Engineer: I'm looking at a nanobody against a PqqD family protein from Sphingomonas. The site is awkward: a greasy patch sits among several acidic side chains, right beside the edge of a strand. A binder has to bury oil there without leaving charge unanswered. These are the sequences, each numbered straight along the chain.
Target: MTYLSKMADRLTEAEIDDEIVVMRTDTGEFYSLTGTAAAIWRLIDGTRDRAAVTCALSDEFNGQKASISREVNEFVSELEELGLITHS
Starting nanobody: EVQLVESGGGLVQPGGSLRLSCVGSGRNVNSYSRGWYRQAPGQEPEFLARIFTTGLKQYADSVKGRFTISRDLAKSTVYLQMDYLKPEDTAVYYCNAINTKTGEEAWGQGTQVTVSS

Predicted structure:
């Protein structure tokens, strides 16, 4: 079981009007997250694996679990490649 | 098998704006992330922005909110809105697509942007 955590030591973030802006403090690169991406990001807090994120989104958005699972997996993989999250 | 065509470049005065377009075609083109790079003569290519298939947008520090990436999935087109242009933005701008599953890359031919009075 692997919990998802933000790379908090290397990030700053702010939310304005349903947009989350995340900046890597080591590179200055920044990311804009809205909609489902923002919702997933809010759920990544060190207490949830991918399945738990999917379940939480299914409850929140009342959507089909299989579709939400694909979206979560794709997005989490992107965040891992970008060095924005880690596993614990 | 994915083809990319950039357009929208040209000559603009300092402080002006341009919107670049990157029209994509080919199998599953909307399943590729799309990015913008630029290269001035004698310089290394510079990453500017990328939009992922999930809608996540990534920006280089160098553009500091002056550039905005967006997409129109129905037209398979990605845009780069460039505001408050400076002479140092003068470069050839390239569109790029990456298949997130395979790592396959495609590049456009580039469009010249010149910022000069």
């Amino acid at each position: 079981m692997t919990y998802l955590s933000k790379m908090a030591d290397r990030l700053t973030e702010a939310e304005i009007d349903d947009e989350i802006v995340v900046m890597r403090t080591d590179t200055g690169e920044f990311y804009s997250l809205t909609g489902t991406a923002a919702a997933i990001w809010r759920l990544i807090d060190g207490t949830r694996d991918r399945a738990a994120v999917t379940c939480a989104l299914s409850d929140e958005f009342n959507g089909q679990k299989a579709s939400i699972s694909r979206e979560v997996n794709e997005f989490v993989s992107e965040l891992e490649e970008l060095g924005l999250i880690t596993h614990s | 098998e994915v083809q990319l065509v950039e357009s929208g470049g040209g000559l603009v005065q300092p402080g002006g704006s341009l919107r670049l377009s990157c029209v994509g075609s080919g199998r599953n083109v909307n399943s590729y992330s799309r990015g913008w790079y630029r290269q001035a003569p004698g310089q290394e290519p510079e990453f500017l922005a990328r939009i992922f298939t999930t809608g996540l947008k990534q920006y280089a520090d160098s553009v500091k909110g002056r550039f905005t990436i967006s997409r129109d999935l129905a037209k398979s087109t990605v845009y780069l809105q460039m505001d408050y242009l400076k002479p140092e933005d003068t470069a050839v701008y390239y569109c790029n697509a990456i298949n997130t599953k395979t790592g396959e890359e495609a590049w456009g031919q580039g469009t010249q942007v010149t910022v000069s009075s």

Analyst: Every structure and every outcome discussed here comes from a prediction model, not from a measurement, so whether any of these designs really binds is unknown. In the starting model, CDR2 does most of the work. Binder Lys57 and Tyr59 pair backbone to backbone with the target's Ser32 and Phe30, along the strand. Binder Phe52 and Leu56 supply the grease, Phe52 against the target's Glu78 and Leu82, Leu56 against its Tyr31, Leu33 and Phe75. Binder Thr53, Thr54 and Gln58 hydrogen-bond to the target's Glu74, Glu78 and Glu29.

Engineer: Trial 1 combines N28I in CDR1, T53P and Y59F in CDR2, and T100S in CDR3. Does binding rise?

Analyst: Yes, it is predicted to rise, and all four mutations go into the parent. Thr53 gives up its hydrogen bond to the target's Glu74, and Pro53 only grazes that residue and Glu78. Phe59 keeps both the backbone pairing and the packing on the target's Phe30, so the lost hydroxyl costs no visible contact. Position 28 touches nothing before or after, and position 100 loses only a faint brush with Glu74. The contacts don't show which mutation helps.

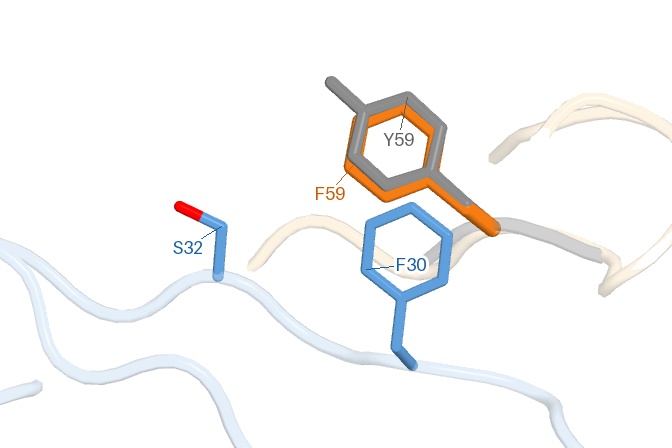
Close-up of Y59F beside the target's Phe30 and Ser32, with the old side chain in gray, the new one in orange and the target's residues in blue. These views use one predicted model apiece and draw its polar contacts as dashes; some don't hold up in repeat predictions, and the text doesn't count them.

Engineer: Trial 2 is G55H alone, in CDR2. Is the variant likely to gain or lose affinity for the target?

Analyst: Likely neither; the predicted affinity holds, and the parent keeps Gly55. The glycine lightly touches the target's Ser32. The histidine reaches further, to Leu33, Thr34 and Ala37, but all of those contacts are slight. Perhaps the larger ring gains too little contact to matter.

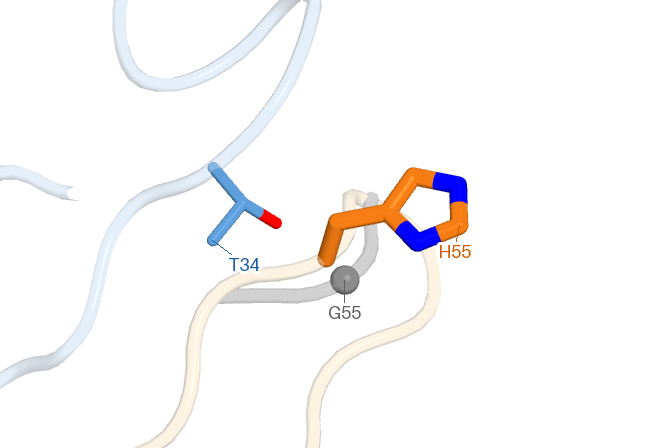
Close-up of G55H beside the target's Thr34.

Engineer: Trial 3 makes two neighbouring CDR2 mutations, P53A and T54S. Which way does binding move?

Analyst: Upward, by the model's estimate, and both mutations join the parent. Ala53 makes the same light contacts with the target's Glu74 and Glu78 as Pro53 did. Ser54 still hydrogen-bonds to Glu78, now through its backbone as well, and still packs on Phe75, though it no longer packs on the two glutamates. A plausible reading is that serine keeps the useful hydroxyl in less space, but the two mutations are not separated.

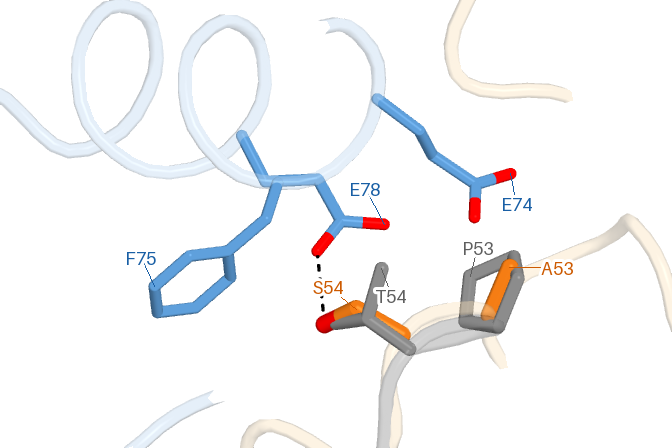
Close-up of T54S and P53A beside the target's Glu74, Phe75 and Glu78.

Engineer: Trial 4 pairs Q58R with F59Y, both in CDR2. Does binding rise?

Analyst: No, it is predicted to fall, so the parent keeps Gln58 and Phe59. On paper the contacts improve: Gln58's hydrogen bond to the target's Glu29 becomes a salt bridge from Arg58, which also packs on Leu82 as well as Tyr31. Tyr59 holds Phe30 just as Phe59 did. The contacts therefore don't explain the drop.

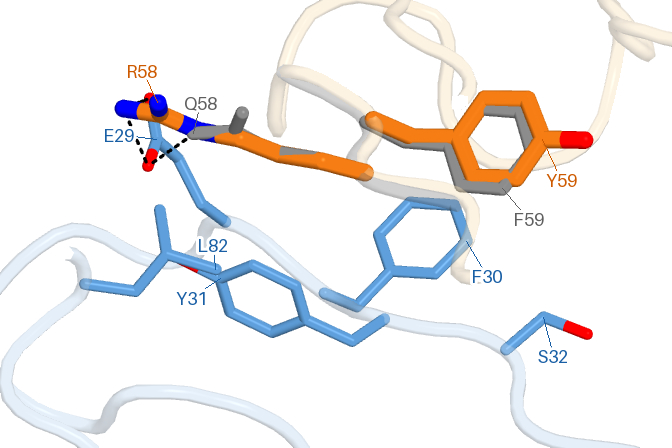
Close-up of Q58R and F59Y beside the target's Glu29, Phe30, Tyr31, Ser32 and Leu82.

Engineer: Trial 5 is a single CDR3 mutation, T102I. Is it likely to gain or lose affinity?

Analyst: Likely to gain affinity, on the prediction, and Ile102 enters the parent. Neither the threonine nor the isoleucine has a steady contact with the target. What changes is nearby: binder Ser100 now hydrogen-bonds to the target's Glu81. The benefit may be indirect, through the loop, but that is a guess.

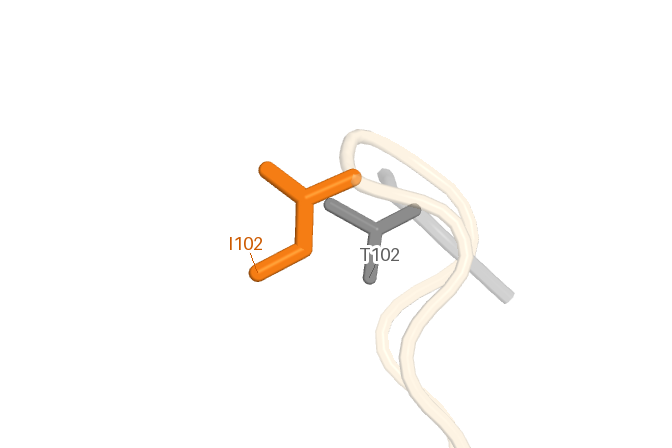
Close-up of T102I, with no target residue close enough to be drawn.

Engineer: Trial 6 brings three CDR2 mutations together: A53P, G55N and K57R. What direction does binding take?

Analyst: Upward again in the model, and all three are carried into the parent. Ala53 loses a backbone hydrogen bond to the target's Glu78, while Pro53 packs on Glu74. Asn55 adds a faint touch on Thr34 to the one on Ser32. Arg57 keeps the backbone pairing with Ser32 but not the side-chain packing there. Binder Leu56, itself unchanged, now also packs on the target's Leu82. That extra greasy contact may help, though no single mutation can claim the gain.

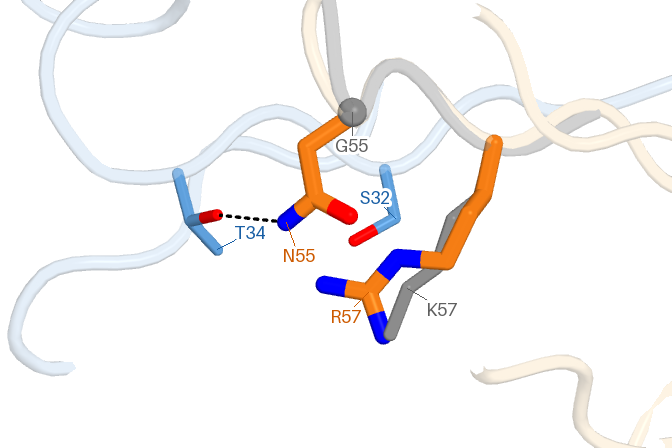
Close-up of K57R and G55N beside the target's Ser32 and Thr34.

Engineer: Trial 7 puts serine at two CDR2 positions, P53S and F59S. Does binding rise?

Analyst: No, it is predicted to fall a long way, and the parent stays as it is. Ser53 gains hydrogen bonds to the target's Glu74 and Glu78, and binder Gln58 gains one to Tyr31. Against that, Ser59 keeps its backbone pairing with Phe30 but loses the packing, and Leu56 lets go of Leu82. The likely reading is that new polar contacts don't repay the lost grease, though the two serines are not tested apart.

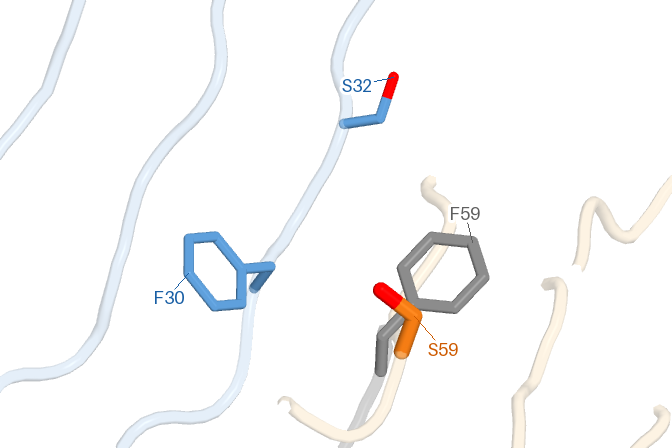
Close-up of F59S beside the target's Phe30 and Ser32.

Engineer: Trial 8 joins S54P and Q58H, again in CDR2. Is this variant likely to gain or lose affinity?

Analyst: Likely to lose a great deal of affinity, according to the model; the parent is unchanged. Ser54 had hydrogen bonds to the target's Glu78 through both side chain and backbone. Pro54 has neither, and packs on Thr36, Ala37, Glu71 and Phe75 instead. His58 still reaches Glu29 and adds a hydrogen bond to Tyr31. Around them, Pro53 loses Glu74, Leu56 loses Leu82, and Ser100 switches from Glu81 to Glu78. Proline's missing hydroxyl may be part of the trouble, but Q58H came along with it.

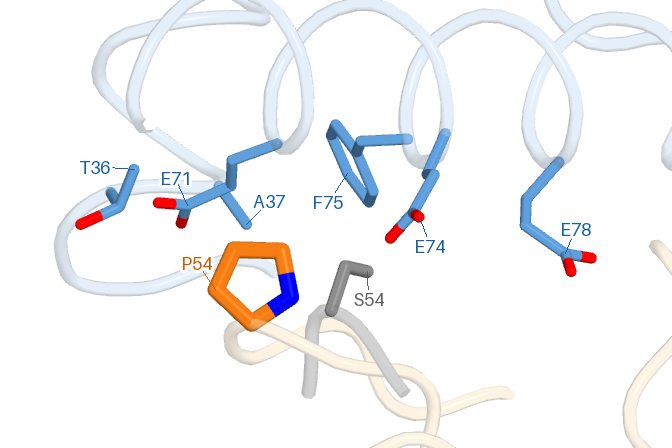
Close-up of S54P beside the target's Thr36, Ala37, Glu71, Glu74, Phe75 and Glu78.

Engineer: Trial 9 changes one CDR3 residue, S100K. Which way does binding go?

Analyst: No directional change is predicted, and the parent keeps Ser100. The serine's hydrogen bond to the target's Glu81 gives way to lysine packing on the same residue. Lysine's positive charge suits a glutamate, which may offset the lost hydrogen bond.

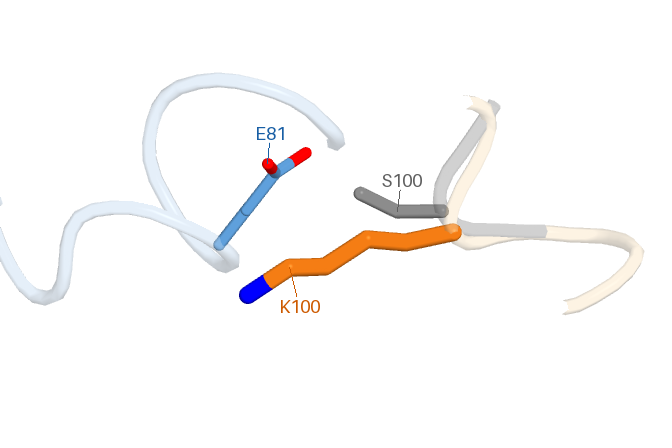
Close-up of S100K beside the target's Glu81.

Engineer: Trial 10 is F52Y with F59L, both in CDR2. Does binding rise?

Analyst: No, the model expects it to fall, and neither mutation is kept. Tyr52 packs on the target's Glu78 and Leu82 exactly as Phe52 does. Leu59 keeps the backbone pairing with Phe30 but loses the side-chain packing. Suspicion falls on position 59, yet this trial alone can't settle it.

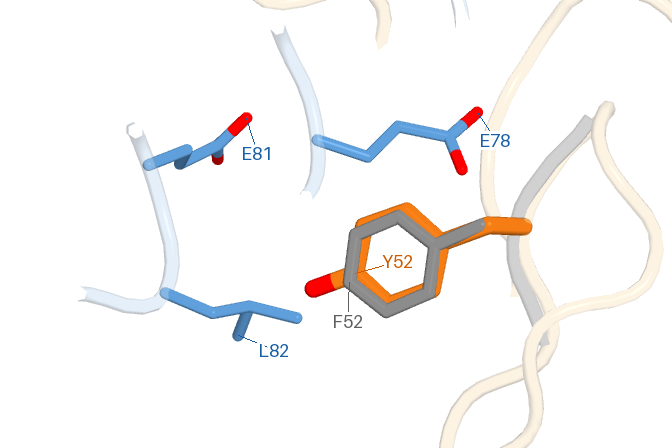
Close-up of F52Y beside the target's Glu78, Glu81 and Leu82.

Engineer: Trial 11 then takes F59L by itself. Is it likely to gain or lose affinity?

Analyst: Likely to lose affinity, on the prediction, so Phe59 stays in the parent. This time Leu59 keeps both the backbone pairing and some packing on the target's Phe30, and the design still drops. Leucine has no aromatic ring to set against that phenylalanine, which probably makes it the poorer partner. The mutation is enough to cause a fall without F52Y.

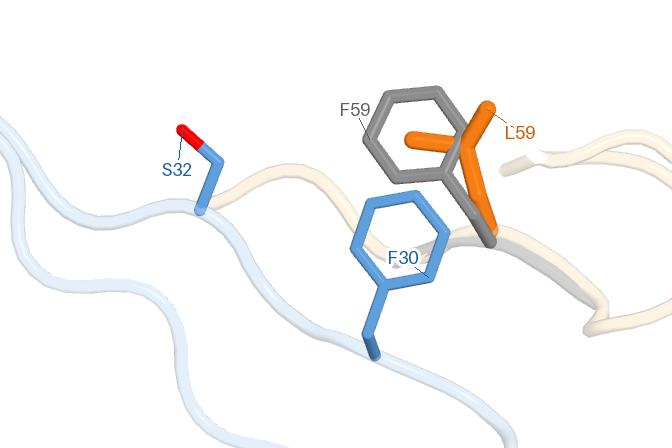
Close-up of F59L beside the target's Phe30 and Ser32.

Engineer: Trial 12 combines F52Y, Q58R and F59Y in CDR2. What direction does binding take?

Analyst: No directional change is expected, and the parent stands. Tyr52 and Tyr59 repeat the contacts of the phenylalanines they replace. Arg58 forms the salt bridge with the target's Glu29 and packs on Tyr31 and Leu82, while Leu56 gives up its own packing on Leu82. One gain may simply cancel the other. Q58R with F59Y fell in trial 4, but that was on an earlier parent, so Tyr52 can't be credited with a rescue.

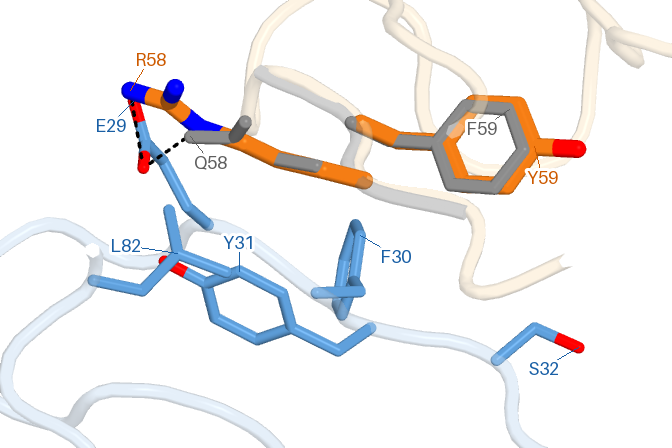
Close-up of Q58R and F59Y beside the target's Glu29, Phe30, Tyr31, Ser32 and Leu82.

Engineer: Trial 13 pairs F52L in CDR2 with S100D in CDR3. Does binding rise?

Analyst: No, it is predicted to fall steeply, and the parent is untouched. Leu52 still packs on the target's Glu78 but no longer on Leu82, and Pro53 loses Glu74. Asp100 replaces a hydrogen bond to Glu81 with a like charge close to it. Repulsion between the two acids is a likely contributor, but the share owed to each mutation is unknown.

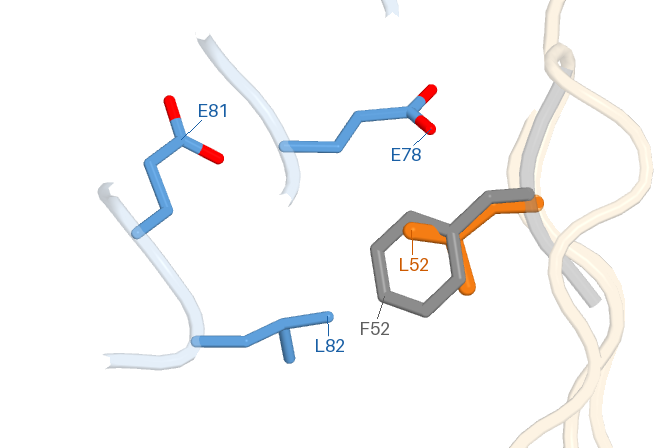
Close-up of F52L beside the target's Glu78, Glu81 and Leu82.

Engineer: Trial 14 is F52I on its own. Is it likely to gain or lose affinity?

Analyst: Likely to lose much of it, by the model's reckoning, so Phe52 remains in the parent. The prediction no longer settles on a trustworthy placement, which leaves no new contacts to read. Phe52 had packed on the target's Glu78 and Leu82. Isoleucine is greasy too, but smaller and not aromatic, and probably fills that spot less well.

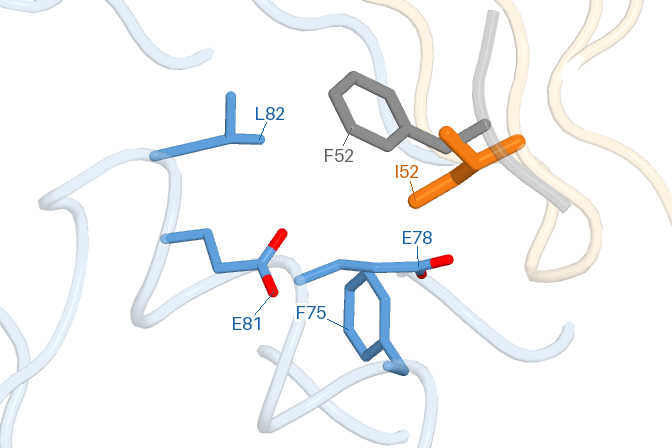
Close-up of F52I beside the target's Phe75, Glu78, Glu81 and Leu82.

Engineer: Trial 15 makes three CDR2 mutations: N55H, L56A and F59L. Which way does binding move?

Analyst: Sharply downward in the prediction, and none of the three is kept. Again the binder has no dependable placement. In the parent, Leu56 packs on the target's Leu33, Phe75 and Leu82, and alanine is too small to cover as much. That may explain why the fall is larger than with F59L alone, though N55H is also in the mix.

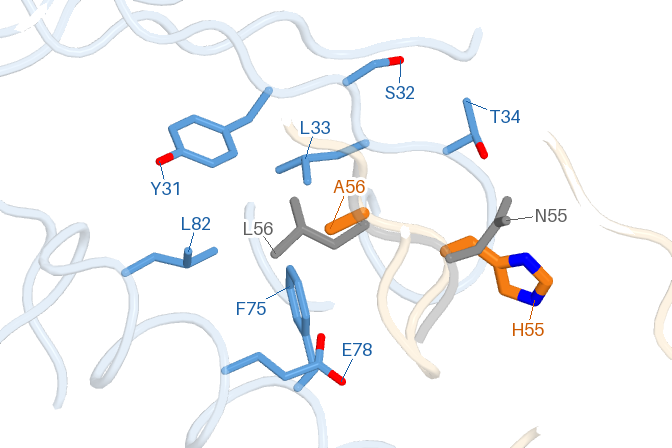
Close-up of L56A and N55H beside the target's Tyr31, Ser32, Leu33, Thr34, Phe75, Glu78 and Leu82.

Engineer: Trial 16 is S54N with L56G, also in CDR2. Does binding rise?

Analyst: No, a large fall is predicted, and the parent holds. The model can't place this variant with any confidence either. Glycine has no side chain to fill the greasy pocket that Leu56 occupies, which is probably costly. Asn54 also replaces the serine that hydrogen-bonds to the target's Glu78, so the blame can't be divided.

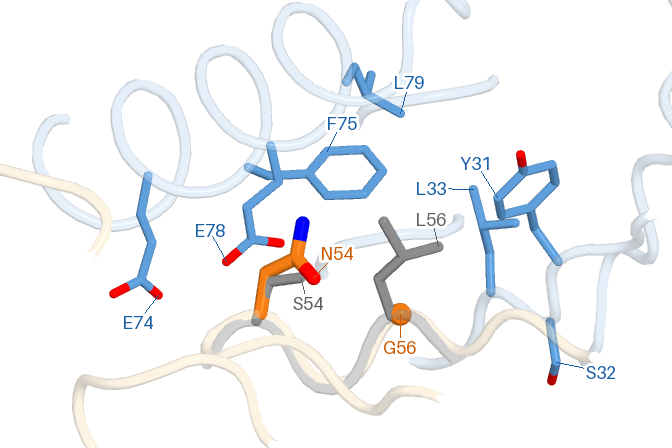
Close-up of L56G and S54N, with the variant laid onto the parent's pose, beside the target's Tyr31, Ser32, Leu33, Glu74, Phe75, Glu78 and Leu79.

Engineer: So which design ends up on top?

Analyst: The parent set in trial 6, predicted to be far better than the start. It carries Ile28, Pro53, Ser54, Asn55, Arg57, Phe59, Ser100 and Ile102.
Best design: EVQLVESGGGLVQPGGSLRLSCVGSGRIVNSYSRGWYRQAPGQEPEFLARIFPSNLRQFADSVKGRFTISRDLAKSTVYLQMDYLKPEDTAVYYCNAINSKIGEEAWGQGTQVTVSS

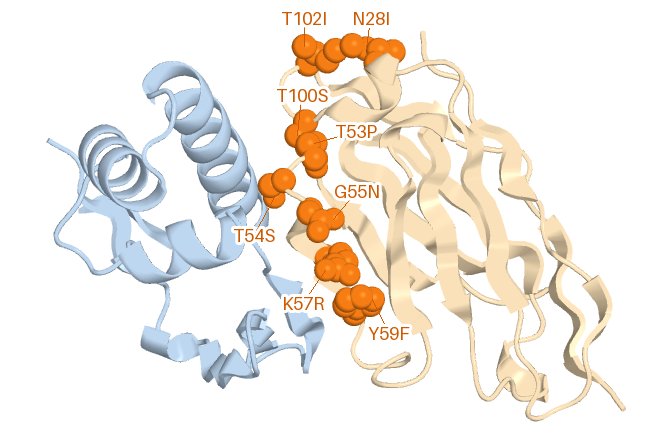
The whole final complex, with the target in pale blue, the binder in pale orange and the side chains that differ from the start as orange spheres.

Engineer: What does this target want from a binder?

Analyst: The predictions favor a CDR2 that lies along the strand and presses grease against the neighbouring helices. Position 52 wants a large aromatic: isoleucine alone is ruinous, leucine fails alongside S100D, and tyrosine keeps phenylalanine's contacts. Position 59 wants an aromatic against the target's Phe30. Leucine alone is worse there, and backbone pairing survives even in variants that fall, so pairing is not enough. Tyrosine against phenylalanine is less clear, since they were never compared alone.

Leucine looks right at 56, where alanine and glycine appear only in failing combinations. Position 54 seems to suit a small hydroxyl side chain facing Glu78; proline and asparagine both fail there, but always in company. Gln58 already serves Glu29, and arginine's salt bridge brings no predicted gain.

The edges are more forgiving. Histidine at 55 changes nothing when tried alone on an early parent, and serine and lysine are equals at 100. Ile102 helps without touching the target, for reasons the contacts don't show. Above all, the predictions advise against shrinking the greasy side chains at 52, 56 and 59, against trading them for extra hydrogen bonds, and, more tentatively, against placing an acid near the target's glutamates.